Minibinder mutants against a Chryseobacterium DUF4369 protein

The target was a DUF4369 domain-containing protein from Chryseobacterium.

Target sequence: MKKIILIFFLLMLTLGYAQKLPIFALRSEVGSYTQFGLRGLNKNHLYVILGASDPSPGSPSQYLMYIFTEKGDVSAYYKDGPLSSKIVELSQEDKKRLFNIIQSKKFKKFLKYNQADFELKDKNKNYPVLLDTTYSLTVIQNNKQNSYSYLSKKYLKSDHPRINKRMLKKYVTILDMFGEVKTNKSIEFP

Starting binder sequence: MSIKEEAKKILQNPDYEEKLDKLAELIDKYDEAGGLTEEEEKLVNFIRAMIMLLDVEAGKERLQ

All structures and binding effects described here were computed, and none was measured.

The first mutant changed binder glutamate 17 to aspartate, asparagine 45 to isoleucine and methionine 52 to isoleucine. Glu17 had formed a salt bridge with target Arg39, Asn45 had grazed target Ile67 and Tyr77, and Met52 had rested on target Leu41, Tyr47 and Met65. The predicted effect on binding was strongly favorable, and this mutant became the parent, the best design so far. Asp17 kept the salt bridge and added a backbone hydrogen bond to Arg39, Ile45 packed against Ile67 and Tyr77, and Ile52 added target Gly40 to methionine's contacts. Better coverage of the nonpolar strand surface may have helped, though no mutation was tested alone.

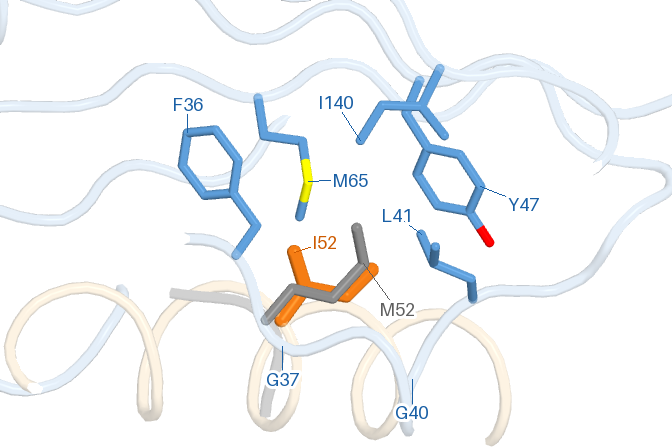
Methionine 52 to isoleucine near target Leu41, Tyr47 and Met65, with the old side chain gray, the new one orange and target residues blue. The close-ups each come from a single predicted structure, whose polar contacts are dashed; the discussion ignores those that don't recur across predictions.

The second mutant changed leucine 53 to alanine and aspartate 55 to serine. Leu53 had lain against target Met65, Tyr77 and Lys79, while Asp55 had paired with target Arg39. Compared with the parent, it was predicted to reduce affinity sharply. Ala53 reached only Lys79, Ser55 lost the salt bridge, and the binder shifted. Losing nonpolar bulk and a complementary charge together probably explained the drop.

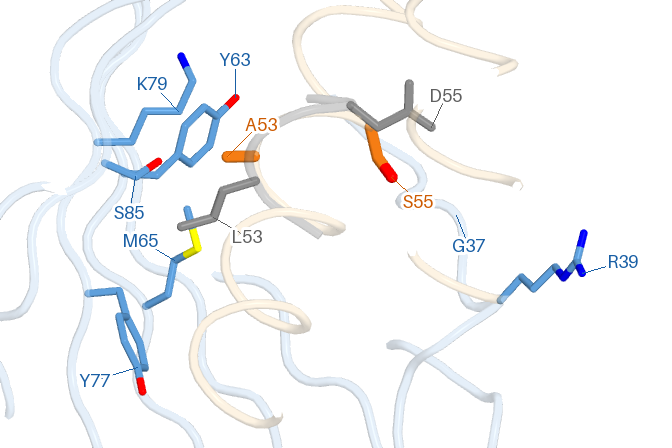
Leucine 53 to alanine and aspartate 55 to serine, with target Arg39, Met65, Tyr77 and Lys79.

Next came leucine 20 to tyrosine and isoleucine 45 to tyrosine. Leu20 had touched target Arg39, and Ile45 had touched target Ile67 and Tyr77. In the model, the pair greatly destabilized the complex. Tyr45 kept those neighbors, but Tyr20 lay on target Phe36, and the binder moved, breaking the salt bridges from its Asp17 and Asp21 to Arg39. One or both rings may have been too large for the parent's pose.

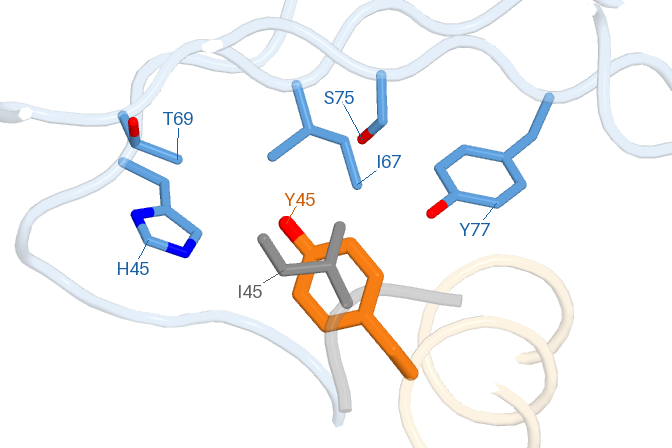
Isoleucine 45 to tyrosine, with target His45, Ile67 and Tyr77.

Glutamate 41 to tryptophan was combined with glutamate 57 to glycine. Glu41 had made a salt bridge with target Lys71, and Glu57 had rested against target Gly81. Predicted affinity fell steeply relative to the parent. The binder could not be placed reliably, so any reason was tentative, but tryptophan could not pair with lysine, and glycine tends to loosen a helix.

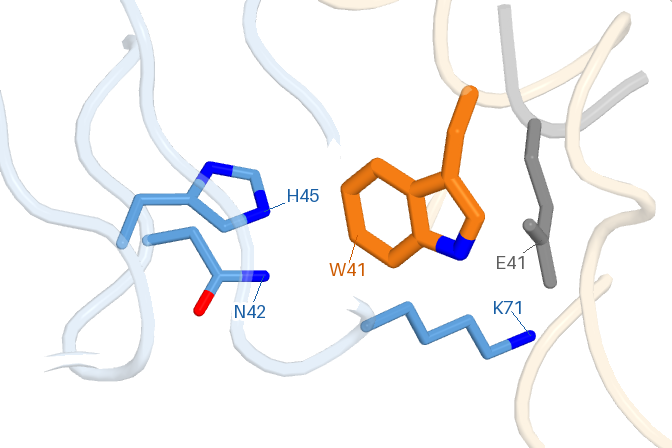
Glutamate 41 to tryptophan, laid onto the parent's pose, near target Asn42, His45 and Lys71.

The fifth mutant changed leucine 53 to tryptophan and lysine 60 to arginine. Leu53 had contacted target Met65, Tyr77 and Lys79, and Lys60 had hydrogen-bonded to target Ser59 and Ser61. It was rated as probably a much worse binder. Trp53 spread onto target Ile49, Tyr63 and Ser85, but Arg60 only brushed the serine loop, and binder Ile51 lost touch with target Arg39. The large ring may have gained its contacts at the expense of the fit elsewhere.

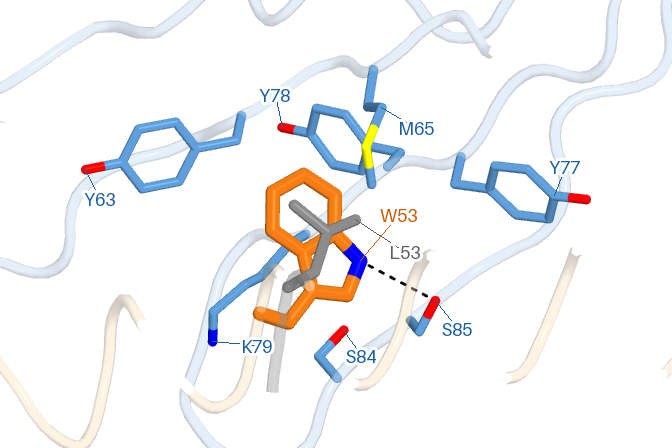
Leucine 53 to tryptophan among target Tyr63, Met65, Tyr77, Lys79 and Ser85.

Aspartate 17 to glutamate, a reversion, came with isoleucine 51 to leucine. Both old residues had contacted target Arg39, and Ile51 had also touched target Gly40. The computed binding outcome was a loss. Glu17 kept the salt bridge without the backbone hydrogen bond, and Leu51 touched only Arg39. Side-chain shape seemed to matter along this loop even when charge and hydrophobicity were conserved.

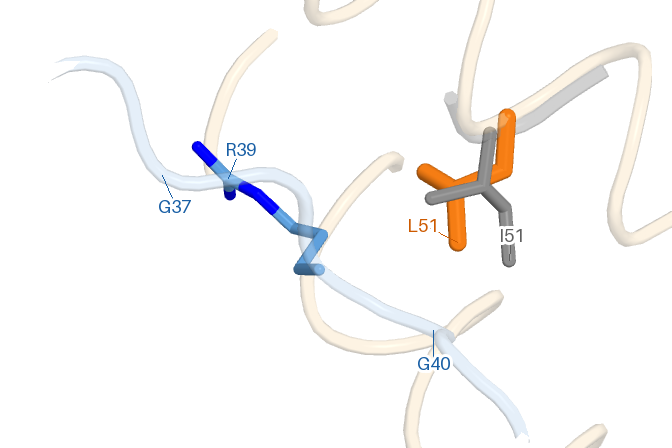
Isoleucine 51 to leucine beside target Gly37, Arg39 and Gly40.

The seventh mutant changed isoleucine 52 to valine, glutamate 57 to tyrosine and glycine 59 to lysine. Ile52 had sat on target Gly40, Leu41, Tyr47 and Met65, Glu57 had touched target Gly81, and Gly59 had grazed target Gln35. The prediction for binding was strongly unfavorable. No dependable pose emerged. Valine may have underfilled the nonpolar patch, while the other mutations made the binder more positive near a target surface bearing Arg39 and Lys79.

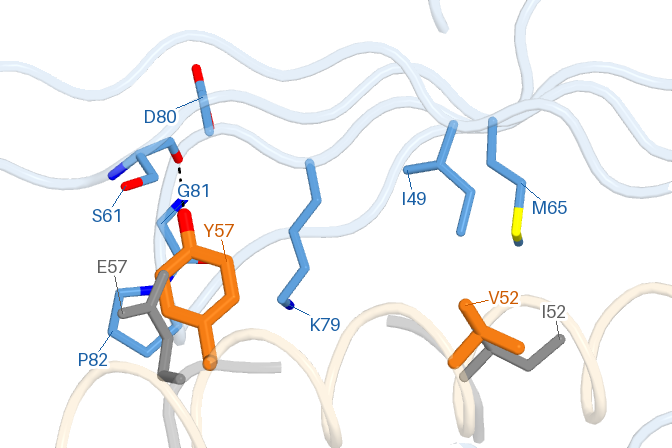
Isoleucine 52 to valine and glutamate 57 to tyrosine, with target Met65, Lys79 and Gly81.

Alanine 24 to asparagine was paired with glutamate 57 to glutamine. Ala24 had packed against target Arg39, and Glu57 against target Gly81. These mutations were predicted to weaken affinity severely, and the binder's position was uncertain. Glutamine kept glutamate's size without its charge, hinting that the charge mattered, although asparagine, a poor helix former, could equally have done the harm.

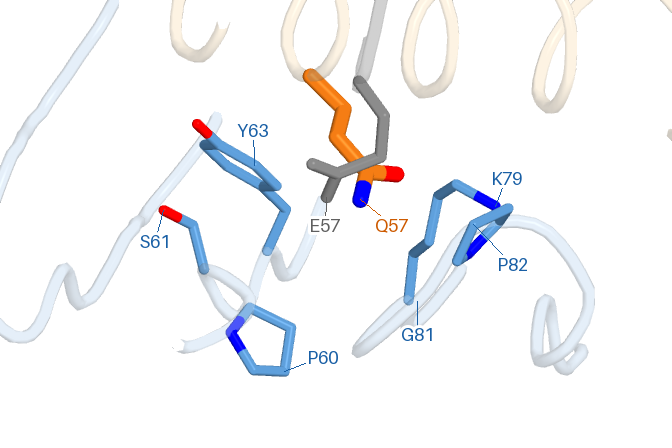
Glutamate 57 to glutamine near target Ser61, Tyr63, Lys79 and Gly81.

The ninth mutant changed aspartate 17 to leucine, alanine 24 to valine and leucine 53 to tryptophan. Asp17 and Ala24 had contacted target Arg39, and Leu53 had contacted target Met65, Tyr77 and Lys79. The modelled complex was destabilized. Leu17 made no lasting contact, Val24 stayed on Arg39, and Trp53 again covered more surface while binder Val56 lost target Tyr63. Crowding by tryptophan or the missing acid could have been responsible.

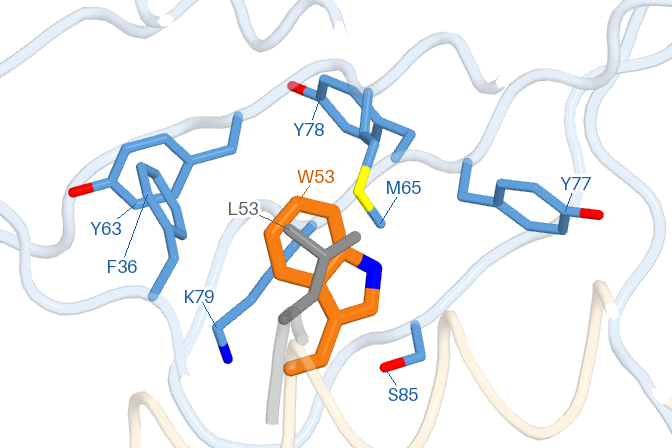
Leucine 53 to tryptophan, with target Tyr63, Met65, Tyr77 and Lys79.

Arginine 48 to asparagine, alanine 49 to tryptophan and glutamate 57 to asparagine followed. Arg48 had hydrogen-bonded to the backbone of target Gly40 and Leu41, Ala49 had faced target Tyr77, and Glu57 had touched target Gly81. Computed affinity dropped far below the parent's, with no convincing binding mode. Asparagine was probably too short to replace Arg48, tryptophan may not have fitted against Tyr77, and position 57 had again lost its charge.

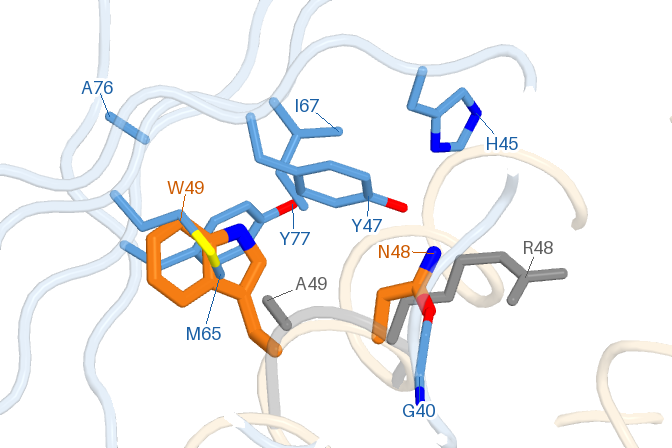
Arginine 48 to asparagine and alanine 49 to tryptophan, laid onto the parent's pose, near target Gly40, Tyr47 and Tyr77.

The eleventh mutant changed valine 56 to leucine and lysine 60 to arginine. Val56 had touched target Gln35, Phe36, Tyr63 and Lys79, and Lys60 had bonded to target Ser59 and Ser61. It was rated as probably a better binder and became the parent. Leu56 reached target Leu38 and Ile49 while keeping Tyr63, and Arg60 hydrogen-bonded to target Ser53 and Ser61. Leucine's longer reach plausibly filled a nonpolar recess. Arg60 had also appeared in the fifth mutant, so its value either depended on its neighbors or had been masked there.

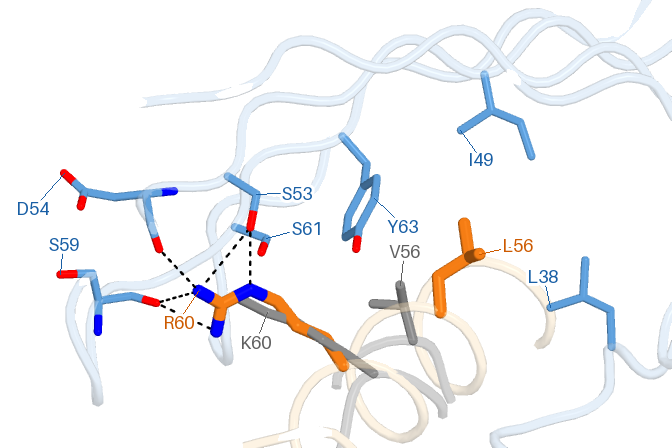
Valine 56 to leucine and lysine 60 to arginine, with target Leu38, Ile49, Ser53, Ser61 and Tyr63.

Isoleucine 51 to valine was then combined with leucine 54 to glutamate. Ile51 had leaned on target Arg39, while Leu54 had only skimmed target Lys79. The predicted result was a gain in binding, and both mutations were carried forward. Val51 stayed on Arg39. Glu54 formed a salt bridge with Lys79, packed against target Pro82 and Leu83, and hydrogen-bonded to the Leu83 backbone. Binder Tyr16 and Lys19 also reached Leu83. Anchoring this loop apparently outweighed the loss of binder Asp17 and Leu20 contacts with Arg39.

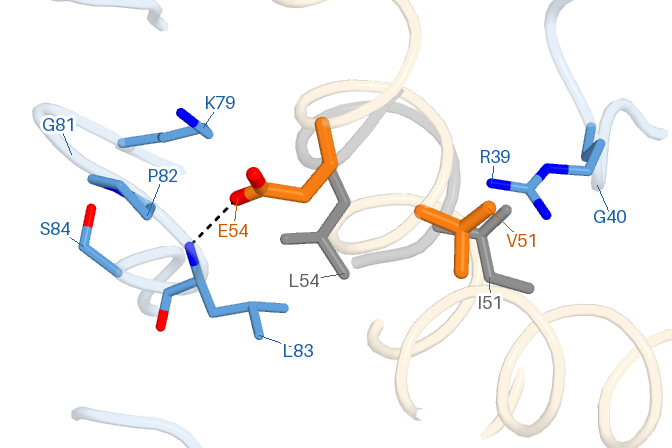
Isoleucine 51 to valine and leucine 54 to glutamate, with target Arg39, Lys79, Pro82 and Leu83.

The thirteenth mutant changed phenylalanine 46 to lysine, leucine 56 to lysine and arginine 62 to histidine. Phe46 had nestled among target Tyr77, Ile87 and Phe189, Leu56 had contacted target Phe36, Ile49 and Tyr63, and Arg62 had bonded to the backbone of target Gln35. The computed effect on binding was highly unfavorable, and no trustworthy pose was found. Burying lysines in these nonpolar patches would likely have been costly.

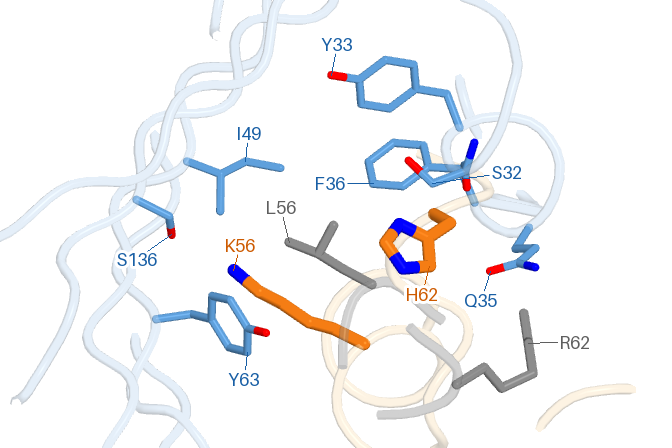
Leucine 56 to lysine and arginine 62 to histidine, laid onto the parent's pose, near target Gln35, Phe36, Ile49 and Tyr63.

Leucine 20 to valine came with glutamate 54 to glutamine. Leu20 had been at the fringe of target Arg39 and Leu83, and Glu54 had engaged target Lys79, Pro82 and Leu83. The mutant was expected to have lower affinity than the parent. Val20 packed on Leu83, and Gln54 kept the backbone hydrogen bond but lost Lys79 and Pro82. This suggested that the charge at 54 contributed beyond hydrogen bonding.

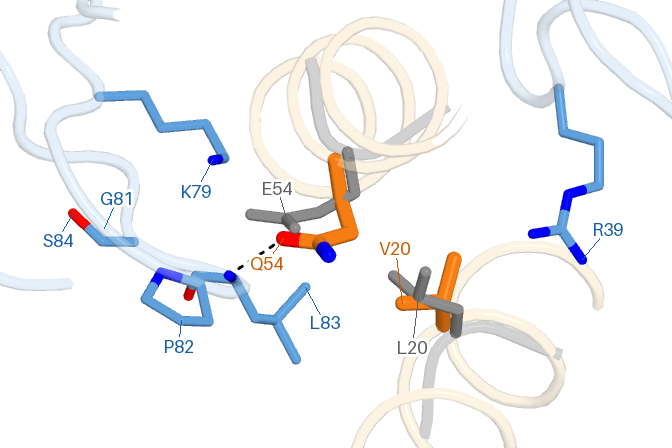
Leucine 20 to valine and glutamate 54 to glutamine, with target Arg39, Lys79 and Leu83.

The fifteenth mutant changed valine 51 to aspartate and leucine 53 to tryptophan. Val51 had touched target Arg39, and Leu53 had touched target Tyr63, Met65 and Lys79. The prediction was a greatly destabilized complex with no well-defined pose. Tryptophan 53 had now accompanied a decline with each set of partners, which pointed to excess bulk, though partly burying Asp51 may also have hurt.

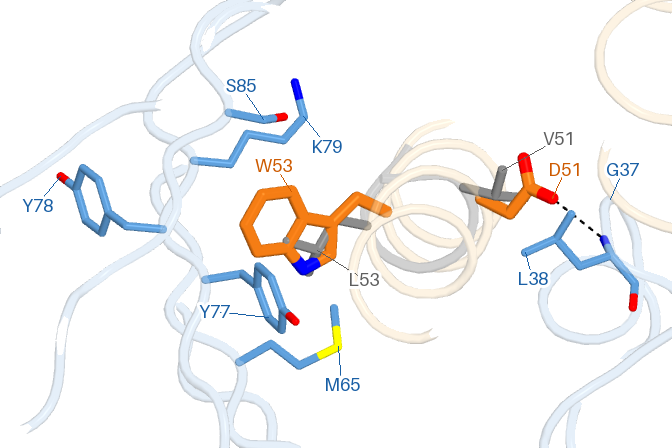
Valine 51 to aspartate and leucine 53 to tryptophan, with target Leu38, Met65, Tyr77 and Lys79.

Leucine 53 to methionine was paired with arginine 60 to asparagine. Leu53 had lain on target Tyr63, Met65 and Lys79, and Arg60 had bonded to target Ser59 and Ser61. Modelled affinity stayed about level, and the parent was kept. Met53 retained leucine's contacts and added target Tyr77, while Asn60 hydrogen-bonded to Tyr63. Binder Glu57 exchanged its bonds to Ser61 and Tyr63 for a salt bridge with Lys79. Flexible methionine seemed to fit, and the polar changes may have balanced out.

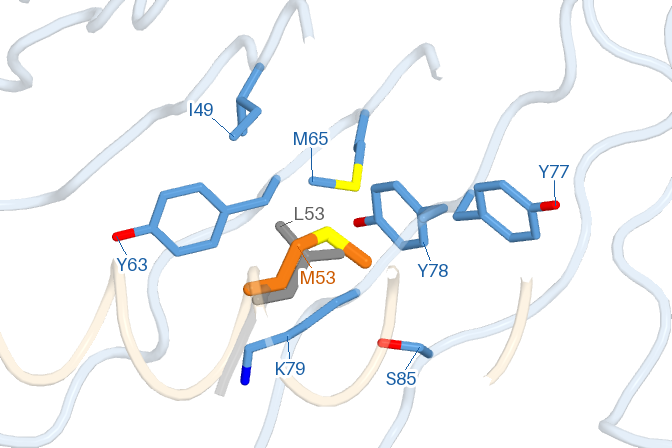
Leucine 53 to methionine among target Tyr63, Met65, Tyr77 and Lys79.

The seventeenth mutant changed glutamate 57 to arginine and leucine 63 to tryptophan. In this parent, Glu57 had hydrogen-bonded to target Ser61 and Tyr63, while Leu63 had hardly reached target Gln35. It was rated as probably a worse binder. Trp63 stayed peripheral, and Arg57 gave up the hydrogen bonds and lay close to target Lys79. Repulsion between like charges was a likely cause, consistent with the decline in every mutant lacking Glu57.

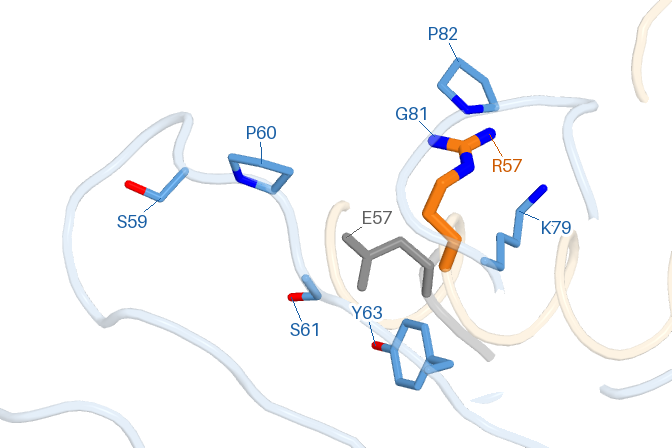
Glutamate 57 to arginine near target Ser61, Tyr63, Lys79 and Pro82.

Glutamate 54 to leucine was combined with arginine 62 to glutamine. Glu54 had held target Lys79, Pro82 and Leu83, and Arg62 had bonded to the backbone of target Gln35. The predicted outcome for binding was a loss. Leu54 only grazed Lys79, and Gln62 found no stable partner. Binder Asp17 and Leu20 returned to target Arg39 as Tyr16 and Lys19 left Leu83, largely undoing the twelfth mutant's rearrangement and again suggesting that Glu54 anchored this side.

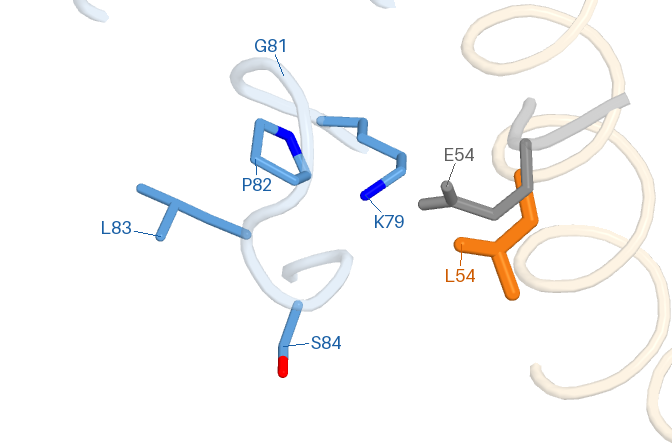
Glutamate 54 to leucine beside target Lys79, Pro82 and Leu83.

The best design overall was the twelfth mutant, predicted to bind far better than the starting binder, with a confidently modelled interface. It carried Asp17, Ile45, Val51, Ile52, Glu54, Leu56 and Arg60.

Final binder sequence: MSIKEEAKKILQNPDYDEKLDKLAELIDKYDEAGGLTEEEEKLVIFIRAMVILEDLEAGRERLQ

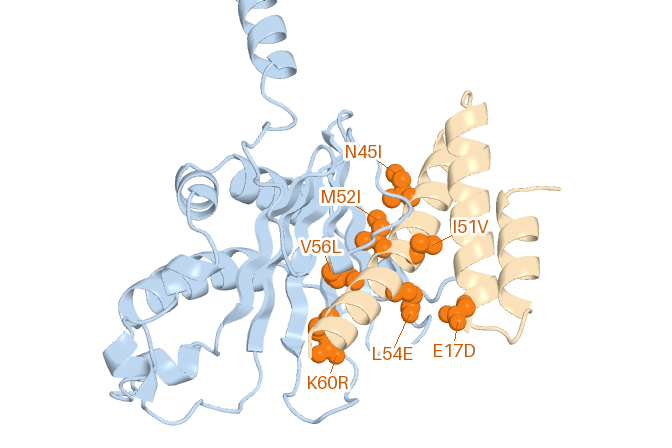
The whole final complex, with the target pale blue, the binder pale orange and side chains that differ from the start as orange spheres.

The predictions favored a binder whose third helix laid nonpolar side chains across the target's strands. Binder Ile45, Phe46 and a small Ala49 surrounded target Tyr77, with Phe46 also reaching Phe189. Binder Ile52, leucine or methionine at 53, and Leu56 covered target Tyr47, Ile49, Tyr63 and Met65, and a branched valine or isoleucine at 51 rested on target Arg39.

Around this core, the models favored acids: binder Asp21 and Asp55 for target Arg39, Glu41 for target Lys71, Glu54 for target Lys79 and the Leu83 backbone, and Glu57 for target Ser61 and Tyr63. Binder Arg48 and Arg62 supplied hydrogen bonds to the target's backbone, while position 60 accepted several polar residues. The predictions disfavored removing the acids at 54, 55 or 57, placing charges at 46, 51 or 56, shrinking 52 or 53, and putting large rings at 20, 45, 49 or 53. Because every mutant combined mutations, these preferences remained inferences, best supported at 53, 54 and 57.